The starting design is a nanobody that sits across the strands and a neighbouring loop of a T9SS type A sorting domain-containing protein from Bacteroidales. All the structures and binding outcomes here come from computer prediction, and none has been measured.

Target sequence: MKHILLTSALSLIALLSSASTTGVPESGWESVKSDVQDTRMVVKEPEIEIRTAPLLIVVSTSQQVRIKIFSILGRLVSDATLQPGTSRLSLDSHGVYIVKAGTLTCKVAI

Starting nanobody, numbered sequentially along the chain: QVQLVESGGGLVQPGRSLRLSCAASGYIDDDDRLAWYRQAPGKQRELVASIISGLPPEYADSVKGRFTISRDNGKNTVYLQMNSLKPEDTAVYYCNVYGDRYWGQGTQVTVSS

A model of the two together, with the target as the first chain:
Amino acid sequence: MKHILLTSALSLIALLSSASTTGVPESGWESVKSDVQDTRMVVKEPEIEIRTAPLLIVVSTSQQVRIKIFSILGRLVSDATLQPGTSRLSLDSHGVYIVKAGTLTCKVAI
Amino acid sequence: QVQLVESGGGLVQPGRSLRLSCAASGYIDDDDRLAWYRQAPGKQRELVASIISGLPPEYADSVKGRFTISRDNGKNTVYLQMNSLKPEDTAVYYCNVYGDRYWGQGTQVTVSS
């Protein structure tokens, strides 16, 4: 329950136990209940919206969706399954990333 | 776990062509990013080409128009067609998944007059 668990234990296994990519750090996606302000719309589809802001990717989806994010140099940055709702991910470097969301693929600048 | 095996390298004269293949064993998702890198002696490994479904392939400026990356999803194989080879293309070529996670052993390409 306390901050000690946030630094080590929760990022190891919790959500990514089903795939061989368990070496990817725990995703860091956070569910959001309110609007995320000052974002730029990148994708607007009936079932999924992707928005960005500096160092930030925001995904709103009506269905469960698997998200993969690659850096432009090919490093796998995130591989997570998002639940319906709005989720956000903070990134540590500005740049162009490739986002795979279900069958959708796009580049985003953050 | 994925194992990658490159093949198709060799010694060729400038202006000739080679086709490299990378066979993957294990599971590679259709939506994973696949790439070819190369490393010349004394230089850093550099990206040559990458492919991911849903976007056009990308190429290093030095190979645009000469090299073509493609993927055969049915055989879990990635190819690099290298046309109009130049001595500057001499390097060990590696295929890669996930940037720094899965690499093959490399295949030597030597372009010499």

In CDR1, Asp29, Asp31 and Asp32 form salt bridges with the target's Lys68, and Asp29 also reaches Arg66. From CDR2, Ile52 rests on the target's Phe70 and Lys100, Ser53 hydrogen bonds to Lys100 and Thr105, Leu55 lies against Ile98, Thr105 and Lys107, and Glu58 pairs with Lys107. The binder's Arg33, framework Tyr37, and CDR3 residues Tyr98 and Gly99 gather around the target's Phe70 and the loop that follows it, which runs through Leu73, Gly74, Arg75 and Leu76.

The mutant containing p.Arg33Trp/p.Tyr98Asn is predicted to bind the target much more tightly than the starting design. Arg33 lies against the target's Phe70 and Gly74 and hydrogen bonds to the backbone of Ile72. Tryptophan gives up that bond but keeps the packing and extends it to the target's Ile98, plausibly a better match for this greasy patch. Asn98 touches Phe70 and Leu76 as the tyrosine does, and adds a backbone hydrogen bond with Leu76. The replacements arrive together, so neither can take the credit alone. Both carry forward into the current lead.

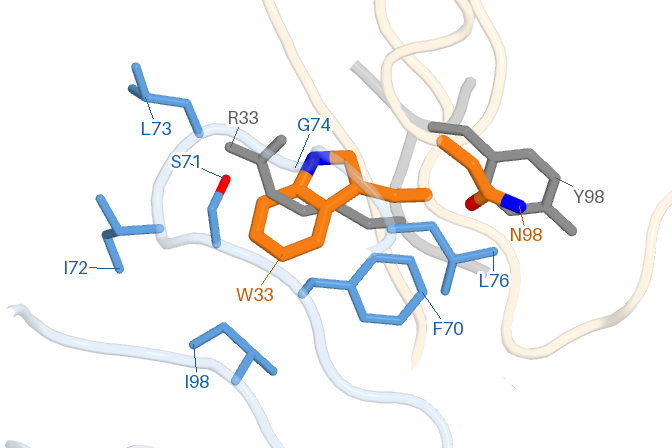
The p.Arg33Trp/p.Tyr98Asn sites, with old side chains in gray, new ones in orange, and target residues including Phe70, Gly74, Leu76 and Ile98 in blue. The close-ups each come from a single predicted structure, whose polar contacts are dashed; a bond that most other predictions lack is treated as absent in the text.

Within the binder, p.Asn98Ile sharply decreases predicted affinity. Isoleucine might seem a natural partner for the target's Phe70 and Leu76, but the mutant has no reliable docked structure. With no contacts to compare, the cause stays open.

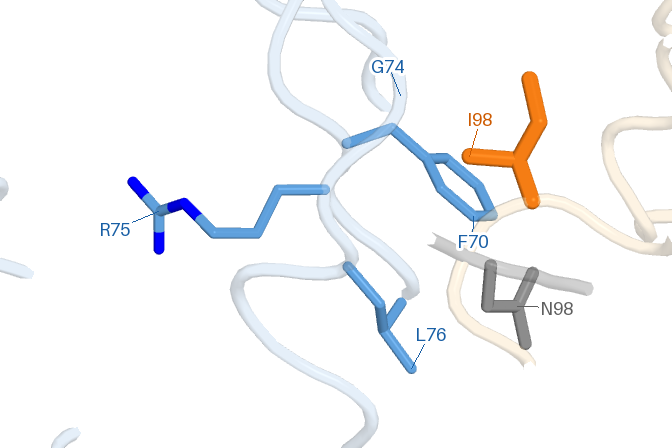
The p.Asn98Ile site beside the target's Phe70, Gly74, Arg75 and Leu76.

After p.Asp29Tyr, the computed affinity is far lower. In the current lead, Asp29 forms a salt bridge with the target's Lys68, whereas tyrosine finds no lasting partner. A neutral ring is probably a poor substitute for a negative charge at this basic patch.

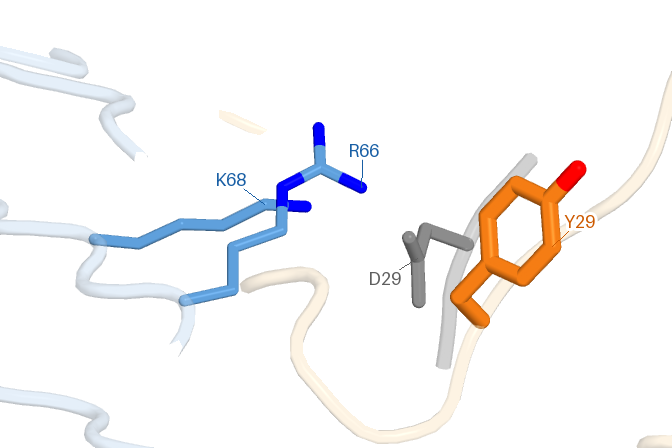
The p.Asp29Tyr site with the target's Arg66 and Lys68.

The binder with p.Gly54Gln is expected to bind much less avidly than the current lead. Gly54 in CDR2 only grazes the target's Lys100 and Thr105, yet glutamine leaves the complex without a dependable pose. There may be no room for a side chain, or the loop may need a backbone shape that glycine adopts most easily.

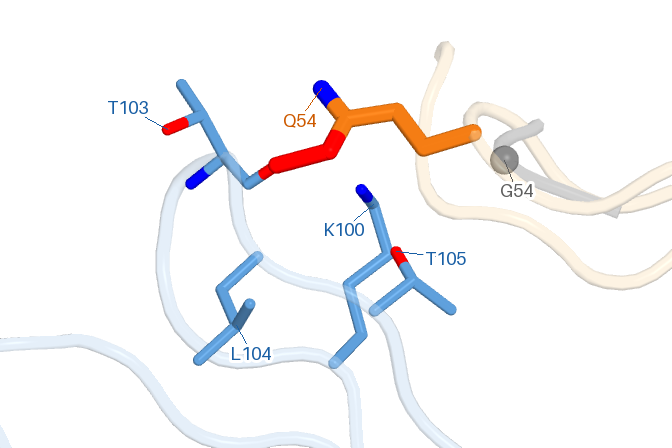
The p.Gly54Gln site near the target's Lys100, Thr103, Leu104 and Thr105.

The sequence containing p.Ser53Gly binds more loosely in the prediction. Ser53 holds the target's Lys100 through both backbone and side chain. Glycine makes backbone hydrogen bonds to Lys100 and Thr105, but has no hydroxyl to offer. The Asp29 salt bridge and the packing of Asn98 on Leu76 also go, while Trp33 trades the target's Ile98 for Leu73, so the effect seems to spread beyond CDR2.

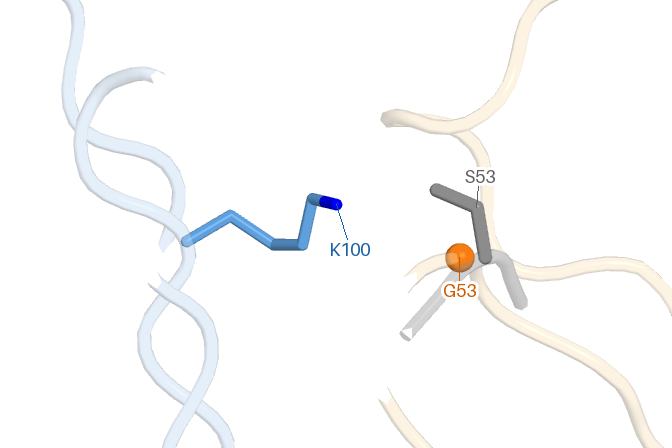
The p.Ser53Gly site next to the target's Lys100.

The paired change p.Asp29Asn/p.Leu55Ser greatly reduces modelled affinity, and no trustworthy pose emerges. It removes both the charge facing the target's Lys68 and the hydrophobic side chain covering its Ile98, Thr105 and Lys107. Either loss could matter, and this mutant cannot separate them.

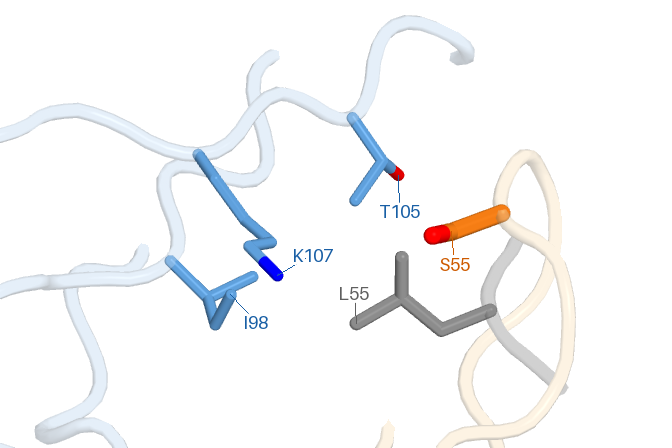
The p.Leu55Ser replacement with the target's Ile98, Thr105 and Lys107.

After p.Ser53Glu/p.Gly54His, predicted affinity is much lower. Glutamate could in principle pair with the target's Lys100, but the placement of the binder becomes uncertain. Putting larger residues where serine and glycine approach Lys100 and Thr105 may crowd the loop, consistent with the glutamine result at position 54, though the blame cannot be divided.

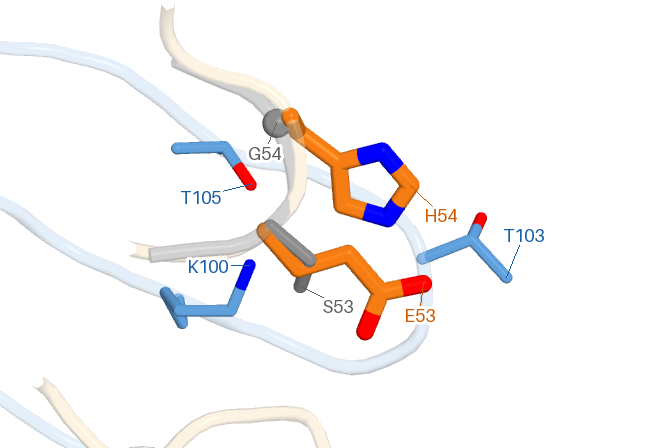
The p.Ser53Glu/p.Gly54His mutant laid onto the earlier design's pose, with the target's Lys100, Thr103 and Thr105.

With p.Asp31Glu, the binder is predicted to hold the target far less avidly than the current lead does. Here Asp31 rests against the target's Lys68 and Lys100 and forms a salt bridge with the latter. Glutamate still touches both but loses the bridge, suggesting that an extra methylene misplaces the charge. Trp33 again moves from the target's Ile98 to Leu73, and Asn98 stops packing on Leu76.

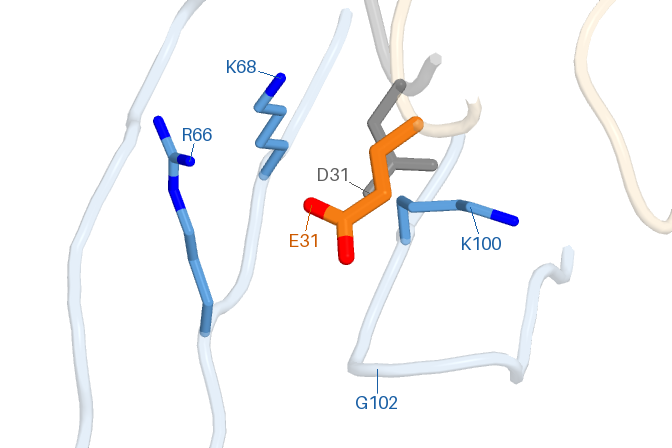
The p.Asp31Glu site among the target's Arg66, Lys68, Lys100 and Gly102.

The mutant containing p.Ser53Ala is computed to bind much more loosely. Alanine makes a backbone hydrogen bond to the target's Thr105, but the serine's bonds to Lys100 are gone. Being small is apparently not enough at this position.

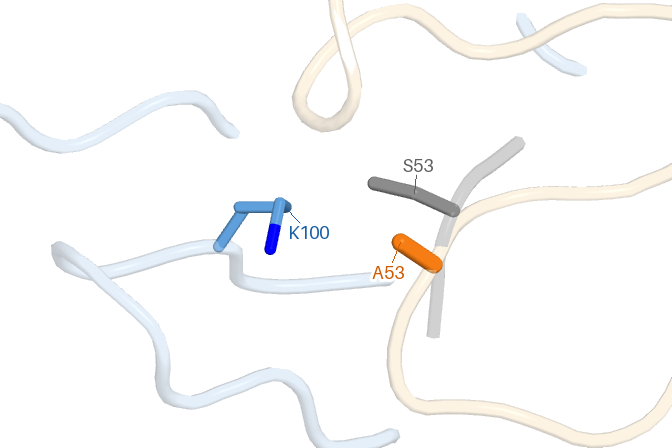
The p.Ser53Ala site and the target's Lys100.

Introducing p.Leu55Trp steeply decreases expected affinity. Tryptophan keeps the leucine's contacts with the target's Ile98, Thr105 and Lys107 and even adds Cys106. Those contacts do not explain the drop, but they do show that touching more of the target is no guarantee of a better design.

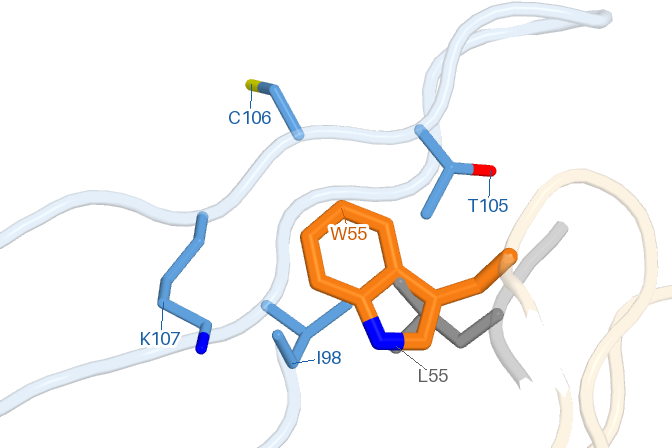
The p.Leu55Trp site over the target's Ile98, Thr105, Cys106 and Lys107.

After p.Asp29Ser, the modelled affinity is lower. Serine, like tyrosine, loses the salt bridge to the target's Lys68 and makes no stable contact in its place. Elsewhere, Trp33 shifts toward Leu73 and Ile52 picks up the target's Ile98, while the Ser53 side-chain bond and the packing of Asn98 on Leu76 disappear. With both a small and a large neutral residue faring worse, charge looks like what matters at position 29.

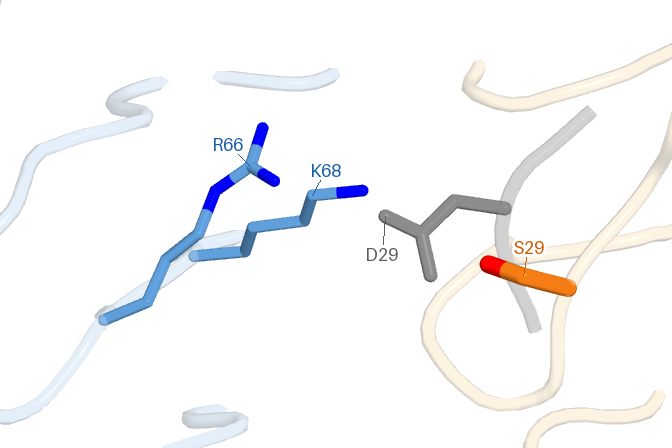
The p.Asp29Ser site facing the target's Arg66 and Lys68.

The binder with p.Asn98Ala is expected to bind far less avidly than the current lead. Alanine only brushes the target's Phe70 and Leu76, and the backbone bond to Leu76 is lost. The bond to the target's Gly74 passes from Gly99 to Asp100, and new packing by Trp33 on Leu73 and Ile52 on the target's Ile98 does not compensate. Together with the isoleucine result, this suggests that asparagine helps seat CDR3 in a way these aliphatic residues cannot.

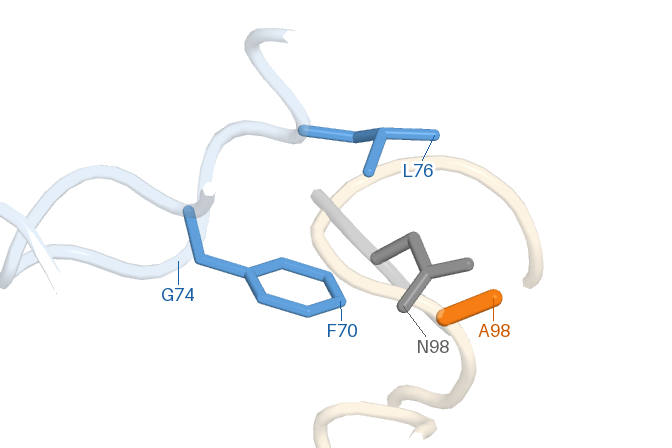
The p.Asn98Ala site with the target's Phe70, Gly74 and Leu76.

The sequence containing p.Ser53Asp is predicted to bind much more loosely. Aspartate replaces the hydroxyl's bond with a salt bridge to the target's Lys100, and its backbone bonds to Lys100 and Thr105. However, Asp29 loses Lys68 and Asn98 loses its packing on Leu76, while Trp33 gains Leu73. An attractive local charge pair may come at the expense of the wider fit.

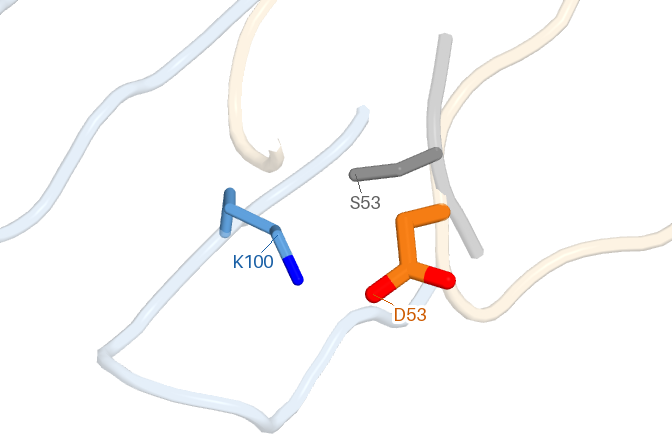
The p.Ser53Asp site alongside the target's Lys100.

The p.Trp33Tyr change leaves computed affinity about where it is. Tyrosine covers the target's Phe70, Gly74 and Ile98 as tryptophan does, and also touches Leu73. Either aromatic ring seems to serve, and the current lead keeps Trp33.

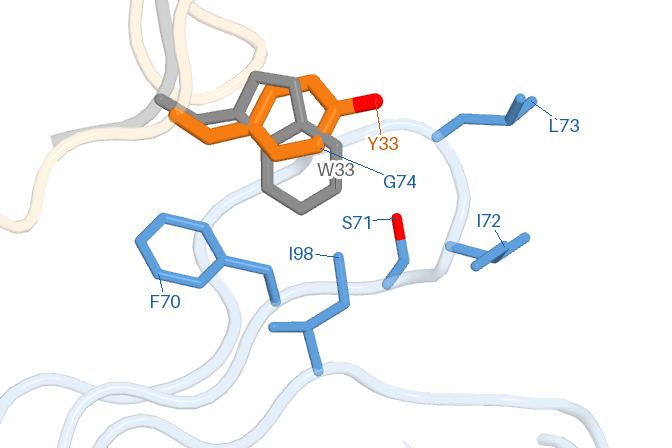
The p.Trp33Tyr site against the target's Phe70, Leu73, Gly74 and Ile98.

After p.Ser53Thr, predicted affinity is far lower. Threonine has a hydroxyl, yet only its backbone bonds to the target's Lys100 and Thr105, and Trp33 slides from the target's Ile98 to Leu73. The added methyl may keep the hydroxyl from lining up. None of the replacements at position 53 is seen to reproduce serine's hydroxyl bond to Lys100.

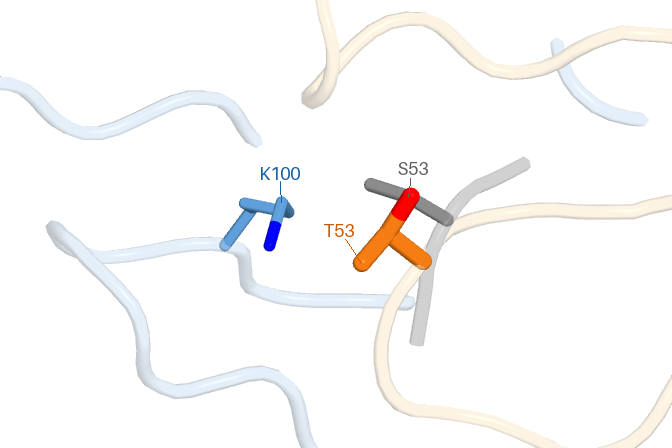
The p.Ser53Thr site by the target's Lys100.

The binder with p.Gly99Leu is expected to bind more avidly than the current lead. Gly99 offers a backbone hydrogen bond to the target's Gly74. Leucine drops it and instead packs against Leu73 and Arg75, and the binder's Asp100 now rests on Arg75 too. Asn98 loses its Phe70 contact and its backbone bond to Leu76, so that bond is evidently dispensable here. Covering the target loop with side chains appears to outweigh these losses, and Leu99 joins the current lead.

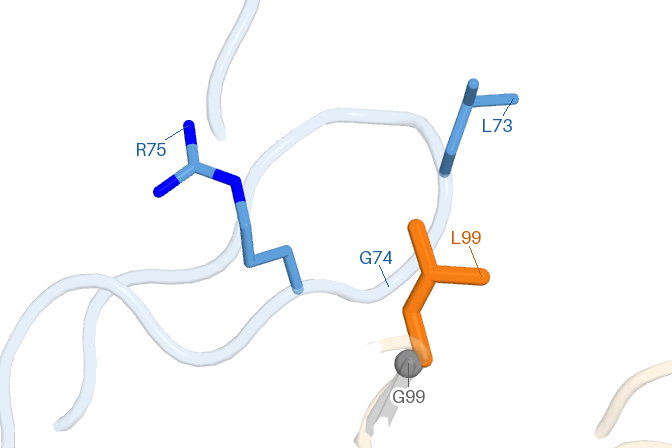
The p.Gly99Leu site, with the old binder laid onto the new pose beside the target's Leu73, Gly74 and Arg75.

The mutant containing p.Trp33His is predicted to bind more tightly than the Leu99 lead, and the replacement is kept. Histidine stays on the target's Phe70 and Gly74 but no longer reaches its Ile98, while the binder's Ser53 gains a backbone hydrogen bond to Thr105. The smaller ring may let CDR2 settle more comfortably, though the contacts only hint at this.

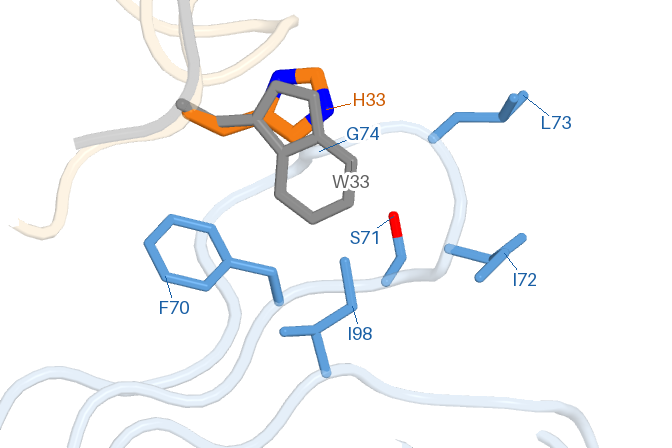
The p.Trp33His site with the target's Phe70, Leu73, Gly74 and Ile98.

The best design overall is therefore p.Arg33His/p.Tyr98Asn/p.Gly99Leu, which has a confidently modelled interface and is predicted to bind far better than the starting nanobody.

Final sequence: QVQLVESGGGLVQPGRSLRLSCAASGYIDDDDHLAWYRQAPGKQRELVASIISGLPPEYADSVKGRFTISRDNGKNTVYLQMNSLKPEDTAVYYCNVNLDRYWGQGTQVTVSS

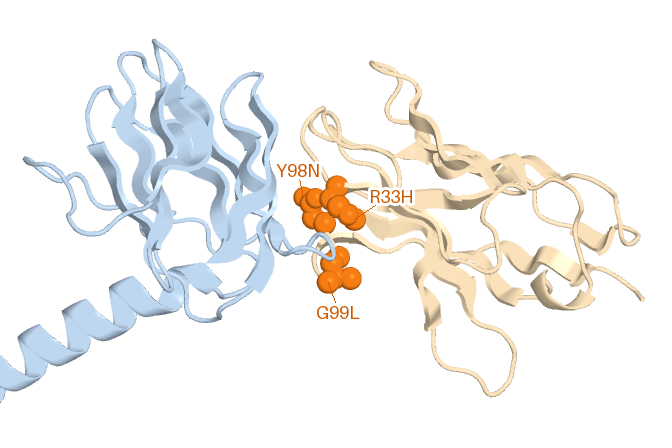
The whole final complex, with the target in pale blue, the binder in pale orange, and side chains that differ from the start as orange spheres.

Against this target, the predictions favor short acidic side chains facing the basic strand residues: the binder's Asp29 toward Arg66 and Lys68, Asp31 toward Lys100, and Asp32, never varied, toward Lys68. At position 33 they favor an aromatic ring over the target's Phe70 and Gly74, with histidine ahead of tryptophan once Leu99 is present. In CDR2, they favor serine at 53 for bonding to Lys100, glycine at 54, and leucine at 55 over the target's Ile98, Thr105 and Lys107, with the unvaried Ile52 packing nearby. In CDR3, they favor Asn98 against the target's Leu76 and a hydrophobic leucine at 99 against Leu73 and Arg75.

The changes to avoid, on these predictions, are neutralizing Asp29, lengthening Asp31, replacing Ser53, adding bulk at 54 or 55, and putting alanine or isoleucine at binder position 98. Even conservative swaps fare badly around the target's Lys100, while the modelled gains all come on the side of Phe70 and its adjoining loop.